Substitutions in a Minibinder for a CheW-like Domain-Containing Protein from Cytophagales

The target is a CheW-like domain-containing protein from Cytophagales; the sequence shown may be one domain of it.

Target sequence: MRTQMPCLLFSLNKELFGIDVENVLRVINLEKLMKVPKSPDFIAGALSLEGNVIPVVDLGKKIELGATTIDKRTKVIILQVHHEDDSIDVGVLIDEVLDVVTINESKVLPPVLDKMGFNTQTLDGMYKIEEDFYMILNATKVFEKELATLV

Starting minibinder, 68 residues: SETLEERAKRLLFELKIKLLRRLIGDDDEVEEMSDEFIRINRAFRANDSPEVVSKLIDEVLDVLERVN

Modelled complex:
Amino acid sequence: MRTQMPCLLFSLNKELFGIDVENVLRVINLEKLMKVPKSPDFIAGALSLEGNVIPVVDLGKKIELGATTIDKRTKVIILQVHHEDDSIDVGVLIDEVLDVVTINESKVLPPVLDKMGFNTQTLDGMYKIEEDFYMILNATKVFEKELATLV
Amino acid sequence: SETLEERAKRLLFELKIKLLRRLIGDDDEVEEMSDEFIRINRAFRANDSPEVVSKLIDEVLDVLERVN
């Protein structure tokens, strides 16, 4: 059985990523974030979106790829991560949105653990488009610990 | 056949994809439509009564017409 997945492609710290569009609500330009006292190191701050306060995560820190380089082109992907009948909204910092493509999940390859140098437990795998490999993030796995506290 | 709830989910997903693709083109009108998408999506999550869902479908179709 073939499974087609619309996927948002983006870059972060010179690496290529993809994420399931099911988990994406919107992409915005990074503006000044509200400070969040006593938050984990990977929390960059918070923003207001349509009257709701959303935490913003330094994705590079969260997945142990290294801190995100913040500049005028930094984007925020607003993710919706599902938990039972509810969900959490969370922003993640990225460098650049590259494309929206449909990928074939049956062609997602296992990650090359020793080569990557970071926590690949957050990945569904690797996907090749032309000459480039994209690391396919699983939003639930990235925020697994945070989702467990909602039980 | 497709229920009202299933139709709303499908149309919202279609709208999301179209808005994300236009974002790559740096379009000011996309920002306004994305705000509308967020509002409609939240209203749909909050209330699944047939009357509300039917009204939300009309709103989604209106935005889809503008994005196309």
């Amino acid at each position: 059985m073939r499974t087609q997945m619309p996927c948002l492609l983006f870059s972060l710290n010179k690496e290529l990523f993809g994420i399931d569009v099911e988990n994406v609500l919107r992409v915005i330009n990074l503006e000044k974030l509200m400070k969040v006292p006593k938050s984990p190191d990977f929390i960059a701050g918070a923003l207001s979106l349509e009257g709701n306060v959303i935490p913003v995560v330094d994705l590079g820190k969260k997945i142990e790829l290294g801190a995100t380089t913040i500049d005028k082109r930094t984007k925020v992907i607003i993710l919706q991560v599902h938990h039972e009948d509810d969900s959490i909204d969370v922003g993640v910092l990225i460098d650049e949105v590259l494309d929206v493509v449909t990928i074939n999940e049956s062609k997602v390859l296992p990650p090359v653990l020793d080569k990557m140098g970071f926590n690949t437990q957050t990945l569904d795998g690797m996907y090749k488009i032309e000459e480039d490999f994209y690391m396919i993030l699983n939003a639930t796995k990235v925020f697994e610990k945070e989702l467990a506290t909602l039980v | 056949s497709e229920t009202l709830e299933e139709r709303a989910k499908r149309l919202l997903f279609e709208l999301k994809i179209k808005l994300l693709r236009r974002l790559i083109g740096d379009d000011d009108e996309v920002e306004e439509m994305s705000d509308e998408f967020i509002r409609i999506n939240r209203a749909f999550r909050a209330n699944d009564s047939p009357e509300v869902v039917s009204k939300l479908i009309d709103e989604v179709l209106d935005v889809l017409e503008r994005v196309n």

The structures are model-generated and the effects on binding are predicted by scoring those modelled interfaces, so nothing here is a measurement.

The first design combines Lys16Glu, in the binder's first helix, with Asn41His, in its second. In the starting design, the side chain of Lys16 hydrogen-bonds to the backbone of the target's Val21, Glu22 and Val24 and lies against both valines, while Asn41 makes only slight contact with the target's Leu25 and Gln80. The pair is strongly disfavored by the calculation, and the starting design remains the working design. The model gives no reliable placement for either new side chain, so new contacts cannot be read. One plausible reason is that Glu16 puts a negative charge near the target's Glu22, though the share owed to His41 is unknown.

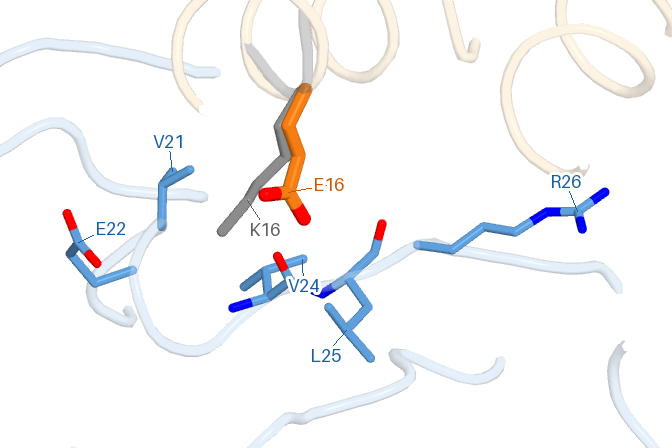
Close-up of Lys16Glu laid onto the earlier design's pose, with the old side chain in gray, the new one in orange and target residues, including Val21, Glu22 and Val24, in blue. In every panel, a dashed line is a polar contact in that particular model; the discussion ignores those that don't recur across predictions.

The next design makes one substitution, Ser34Gly, in the second helix, where Ser34 rests against the target's Arg26. It ranks about level with the working design, which is kept. Gly34 has no side chain and scarcely meets Arg26, which suggests that the small serine contributes little here.

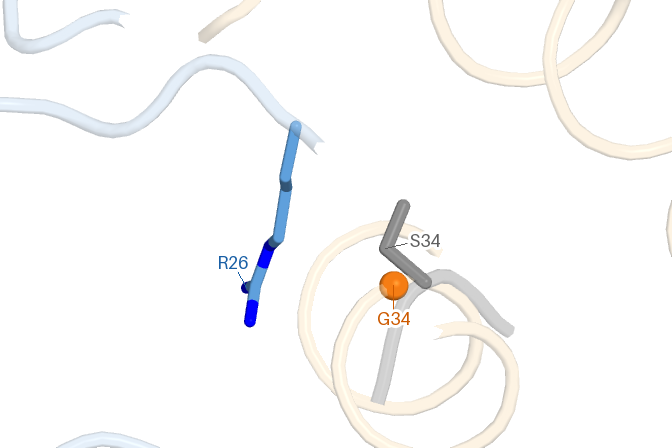
Close-up of Ser34Gly beside the target's Arg26.

Arg42Tyr replaces a charged residue of the second helix with an aromatic one. Arg42 hydrogen-bonds through its side chain to the backbone of the target's Leu49 and Glu50, packs against Asn52 and forms a salt bridge with Asp89. The substitution is predicted to boost binding by a large margin, and Tyr42 enters the working design. It lies against the target's Leu49, Glu50, Asn52 and Asp89 and hydrogen-bonds to Asp89. Elsewhere, the binder's Asp35 no longer sits close to the like-charged Glu50, and Arg45 loses a hydrogen bond to Ser87. The gain probably reflects an aromatic ring that packs broadly while keeping a polar link to Asp89.

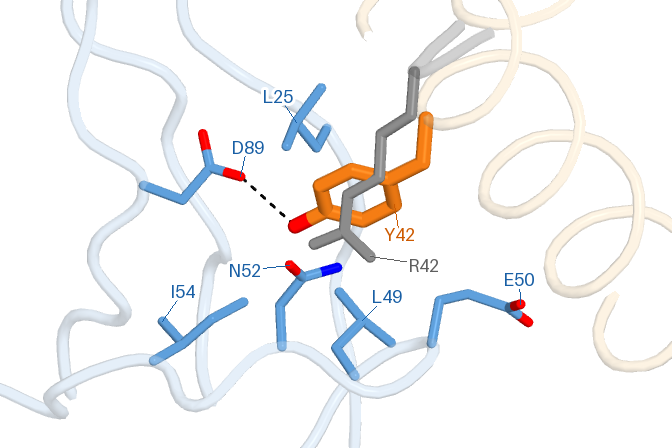
Close-up of Arg42Tyr with the target's Leu49, Glu50, Asn52 and Asp89.

The following design joins Leu20Phe in the first helix with Glu31Ser in the second. Leu20 packs against the target's Val21 and Val24; Glu31 hydrogen-bonds to Arg26 through its own backbone. Together they rank far worse, and neither is kept. Yet Phe20 still touches both valines and adds Leu25 and Arg26, while Ser31 keeps the backbone hydrogen bond and gains another to Arg26. The contacts therefore do not explain the drop. The loss of negative charge beside Arg26 may contribute, but the two substitutions cannot be separated.

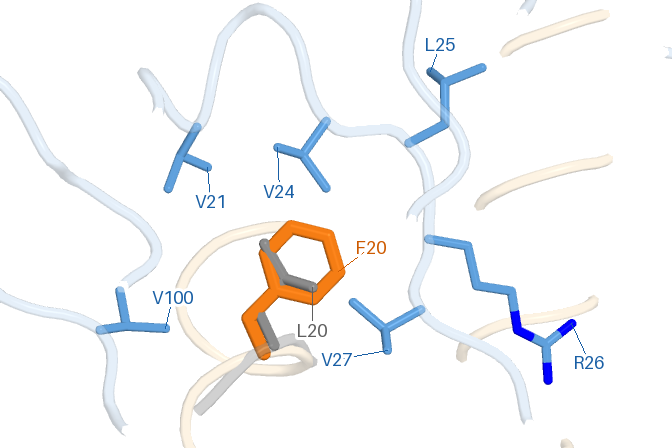
Close-up of Leu20Phe near the target's Val21, Val24, Leu25 and Arg26.

Leu23Val and Asn41Val are then tried together on the design carrying Tyr42. Leu23, in the first helix, packs against the target's Val27, and Asn41, in the second, has only slight contact with Leu25 and Gln80. This design is expected to be a stronger binder, and both valines are carried forward. Val23 still packs against Val27, Val41 touches Leu25 lightly, and Lys16 loses its packing on Val24. Exchanging a polar side chain for a nonpolar one near Leu25 may help, but the contacts hardly account for the gain and do not show which valine matters.

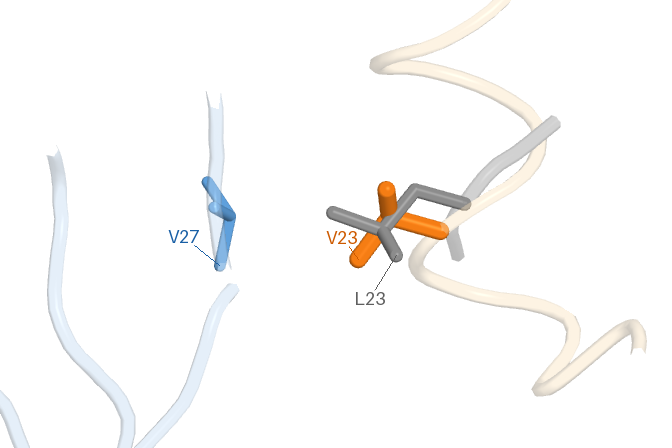
Close-up of Leu23Val beside the target's Val27.

Phe13Met alters the first helix where Phe13 packs against the target's Pro6, Val21 and Glu22. The calculation neither favors nor disfavors it, and Phe13 stays. Met13 keeps only Glu22, and Ile17 loses Val21. Against that, Lys16 regains Val24, Arg21 hydrogen-bonds to the backbone of Val100, and Arg45 hydrogen-bonds to Gln80. These gains may offset the losses.

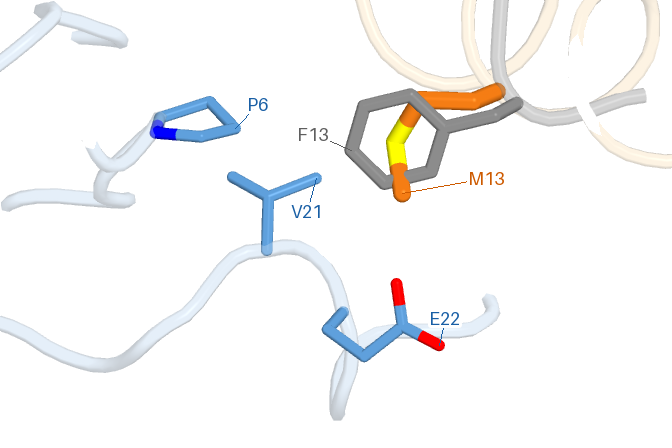
Close-up of Phe13Met with the target's Pro6, Val21 and Glu22.

Two arginines of the second helix change next, as Arg39Gly and Arg45Asn. Arg39 packs against the target's Glu50, and Arg45 forms a salt bridge with Asp89. The pair is predicted to diminish binding severely, so both arginines remain. The model does not settle on a dependable pose for Gly39 or Asn45. Two positive charges are lost beside acidic target residues, a likely reason for the result, although it does not show which arginine counts more.

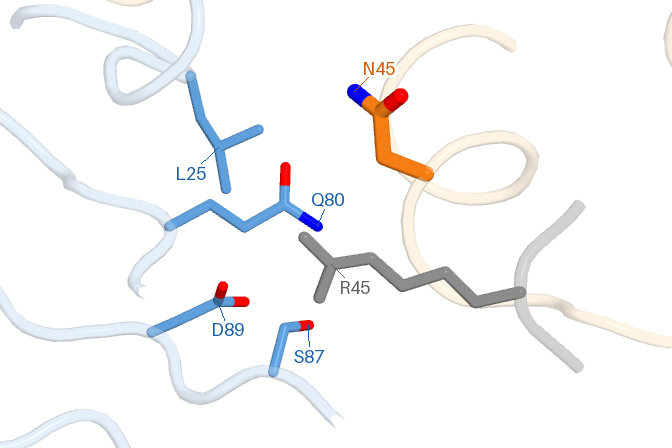
Close-up of Arg45Asn laid onto the earlier design's pose, near the target's Gln80, Ser87 and Asp89.

Asp26Gly falls in the loop between the helices, where Asp26 has no steady contact with the target. It is paired with Ile38Val in the second helix, where Ile38 packs against the target's Leu25, Arg26, Leu49 and Glu50. The design ranks better, and both substitutions join the working design. Val38 keeps all four contacts and Gly26 makes none. Nearby, Lys16 packs on Val24 again, Ile24 reaches Leu98 and Phe37 packs on Leu25, while Ile17 gives up Pro6. These small shifts may matter, but the source of the gain is unresolved.

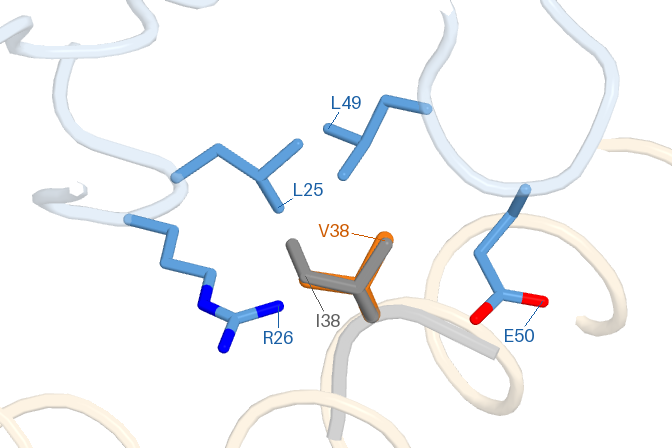
Close-up of Ile38Val with the target's Leu25, Arg26, Leu49 and Glu50.

On this updated design, Lys16Arg is tested with Ser34Lys. Lys16 hydrogen-bonds to the backbone of the target's Val21 and Val24 and packs against both; Ser34 packs against Arg26. The combination ranks far worse and is dropped. Arg16 packs only on Val21 and hydrogen-bonds only to the backbone of Val24, so keeping the positive charge does not keep every contact. Lys34 still packs against Arg26 but brings a like charge close to it. Either change could underlie the loss.

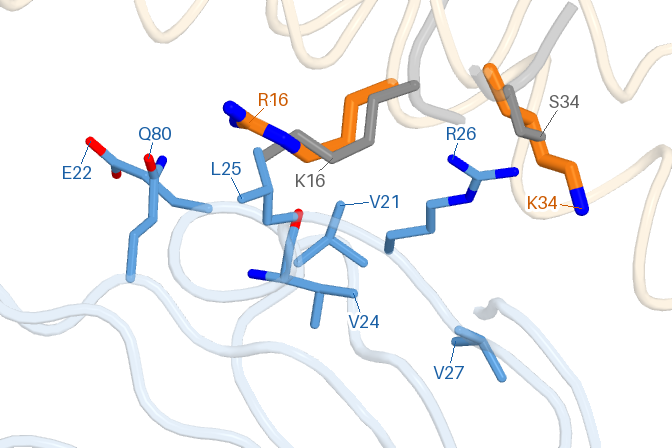
Close-up of Lys16Arg and Ser34Lys near the target's Val21, Val24 and Arg26.

Leu20Phe returns, now with Asp35Gln. Leu20 packs against the target's Val21, Val24 and Val100, and Asp35, in the second helix, forms a salt bridge with Arg26. The design is expected to be a weaker binder, and the working design is unchanged. Phe20 holds its three valines and adds Leu25 and Arg26; Gln35 loses the salt bridge and only grazes Arg26 and Glu50. Phe20 is common to two disfavored designs, which hints that its bulk is poorly accommodated, but it has not been tested alone.

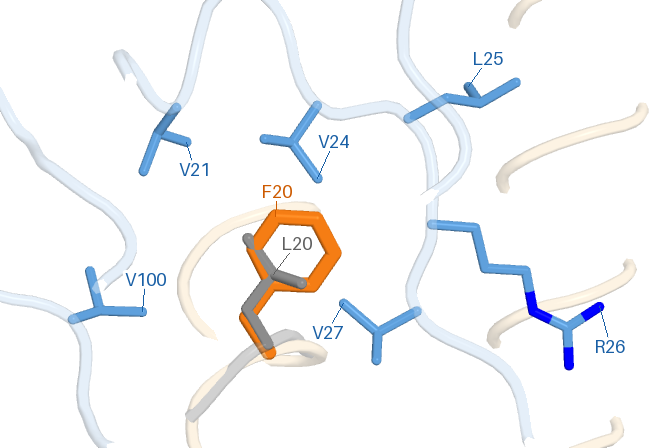
Close-up of Leu20Phe with the target's Val21, Val24, Leu25, Arg26 and Val100.

Arg21Lys and Glu31Asp are both charge-preserving substitutions. Arg21, in the first helix, packs against the target's Val100; Glu31 meets Arg26 through a backbone hydrogen bond and a salt bridge. The pair leaves the ranking essentially unchanged and is not adopted. Lys21 still packs on Val100, and Asp31 retains both links to Arg26. Similar charge and contacts fit the neutral result.

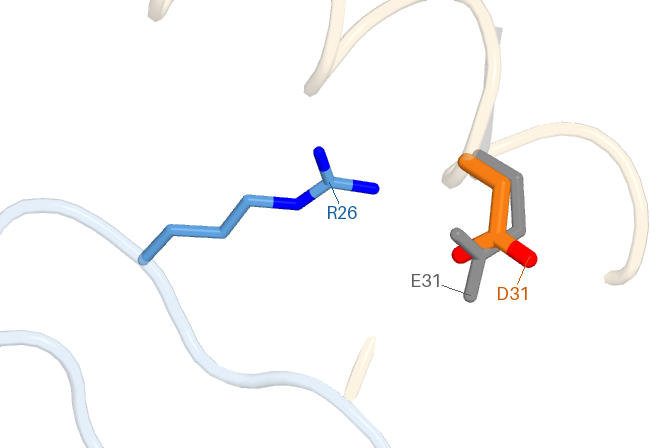
Close-up of Glu31Asp beside the target's Arg26.

Asp35Glu, made alone, lengthens an acidic side chain that forms a salt bridge with the target's Arg26. No clear change in binding is predicted, and Asp35 is retained. Glu35 has only slight contact with Arg26 and Glu50, and Leu20 loses its packing on Val21. The salt bridge made by Asp35 thus seems to carry little weight in the calculation.

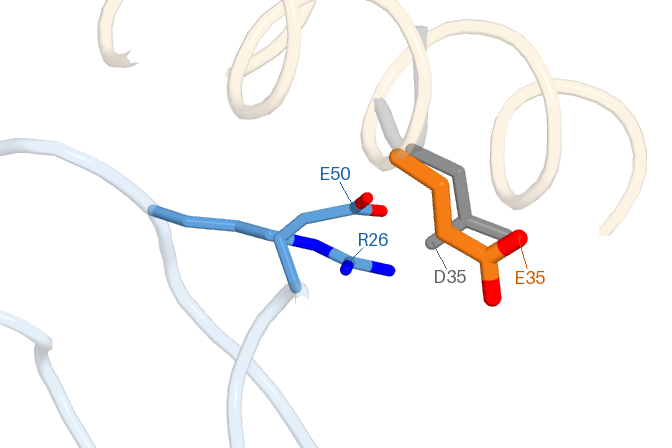
Close-up of Asp35Glu near the target's Arg26 and Glu50.

Ile17Leu is next combined with Asp35Glu. Ile17, in the first helix, packs against the target's Val21 and Val100, while Asp35 pairs with Arg26. This design, too, ranks about the same, and the working design stands. Leu17 keeps Val21 but not Val100, and Glu35 lies near the like-charged Glu50. Leu20, Ile24 and Tyr42 also lose their packing on Val21, Leu98 and Leu49, respectively. Why these losses cost so little is not evident from the contacts.

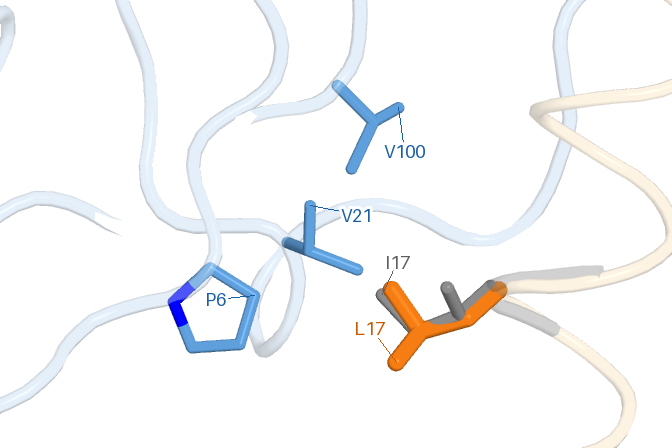
Close-up of Ile17Leu with the target's Pro6, Val21 and Val100.

Leu20Thr and Ile24Tyr both alter the first helix. Leu20 packs against the target's Val21, Val24 and Val100, and Ile24 against Val97, Leu98 and Asp99. The calculation disfavors the pair heavily, and both original residues stay. Neither new side chain has a trustworthy modelled position. Thr20 is smaller and more polar than leucine, a poor match for three valines, but Tyr24 may be equally responsible.

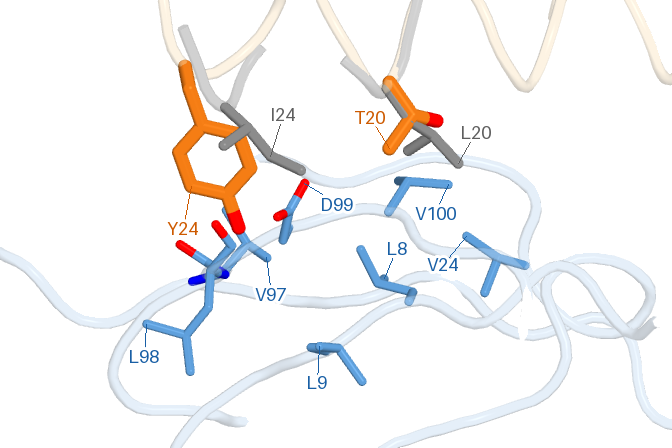
Close-up of Leu20Thr and Ile24Tyr laid onto the earlier design's pose, near the target's Val24, Val97, Leu98, Asp99 and Val100.

A further design puts a charge at the same first-helix position, Ile24Asp, together with Asp35Thr. Ile24 packs against the target's Val97, Leu98 and Asp99; Asp35 forms its salt bridge with Arg26. The prediction is nearly level with the working design, which is kept. Asp24 makes only slight contact with Lys75 and Val97, while Thr35 hydrogen-bonds to Arg26. Ile17 gains Pro6 and Val23 gains Val97, though Lys16 loses Val24. The new contacts may compensate for the lost packing.

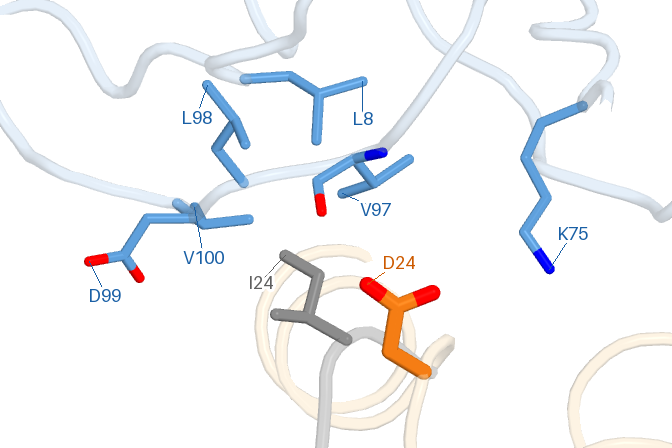
Close-up of Ile24Asp with the target's Lys75, Val97, Leu98 and Asp99.

Ser34Glu places a negative charge where Ser34 packs against the target's Arg26. It brings no appreciable change in rank, and Ser34 remains. Glu34 packs against Arg26 and forms a salt bridge with it, but Ile24 loses Leu98. The added charge pairing is chemically sensible, yet no net benefit is predicted.

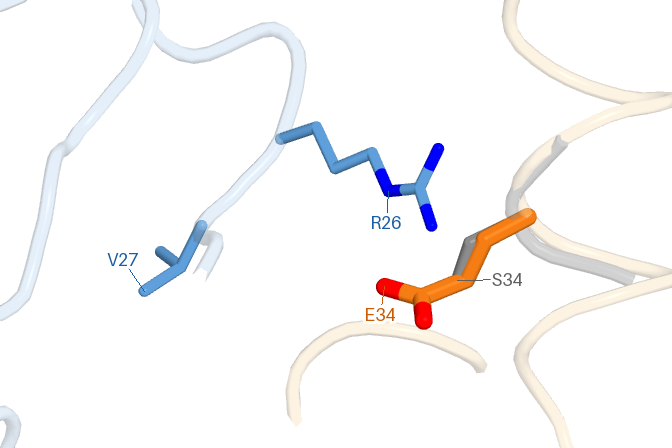
Close-up of Ser34Glu with the target's Arg26 and Val27.

Phe13His and Phe37Tyr change one aromatic residue in each helix. Phe13 packs against the target's Pro6, Val21 and Glu22, and Phe37 against Leu25. The design ranks on a par with the working design and is not carried forward. His13 only lightly meets Pro6 and Val21, whereas Tyr37 still packs on Leu25. Keeping an aromatic ring at position 37 may help explain the small effect.

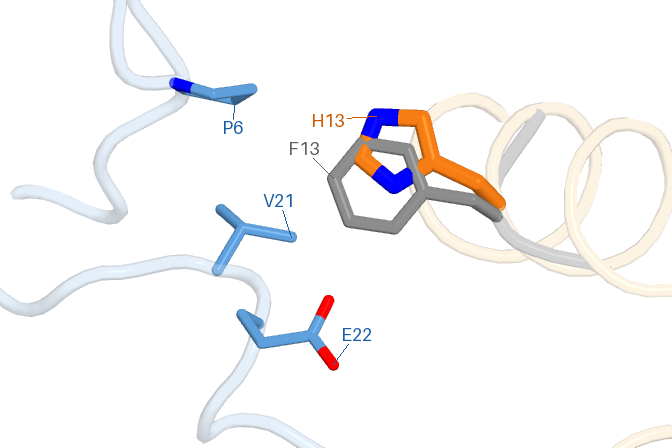
Close-up of Phe13His with the target's Pro6, Val21 and Glu22.

The best design overall is therefore the one carrying Leu23Val, Asp26Gly, Ile38Val, Asn41Val and Arg42Tyr, and it is predicted to bind far better than the starting design.

Best design: SETLEERAKRLLFELKIKLLRRVIGGDDEVEEMSDEFVRIVYAFRANDSPEVVSKLIDEVLDVLERVN

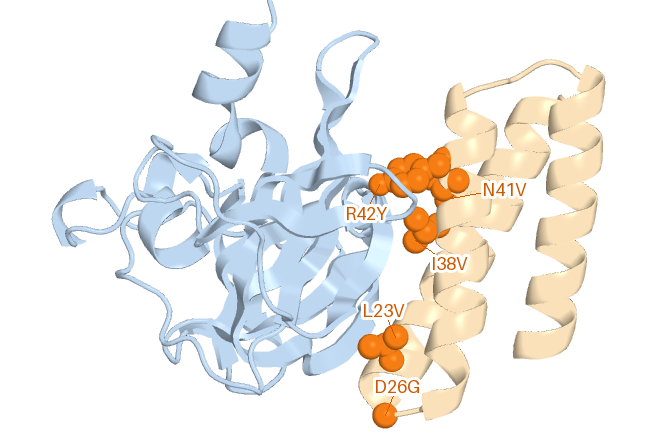
The whole complex, with the target in pale blue, the binder in pale orange and the side chains that differ from the start as orange spheres.

Taken together, the predictions favor a binder whose first helix offers nonpolar side chains to the target's Val21, Val24, Val27 and Val97 to Val100, and whose second helix covers Leu25, Arg26, Leu49, Glu50 and Asp89. The clearest lesson is at position 42, where tyrosine, tested alone, is strongly preferred to arginine. Valines at 23, 38 and 41 suit the nonpolar surface, although their separate effects, and that of Gly26, are unknown.

Lysine at 16 and leucine at 20 appear best kept, since every design that changes either one ranks worse, always with a second substitution present. Arginines at 39 and 45 also seem worth keeping near the target's acidic residues, with the same reservation. Near Arg26, an acidic residue at 31 is a sound choice, while a positive charge at 34 is better avoided; glycine or glutamate there performs about as well as serine. Positions 13 and 35 are tolerant: methionine at 13 and glutamate at 35, each tested alone, change little. Position 24 accepts aspartate in one neutral pair, so a nonpolar residue there is not strictly required, but tyrosine remains doubtful. More contacts alone do not ensure a better prediction, as phenylalanine at 20 shows.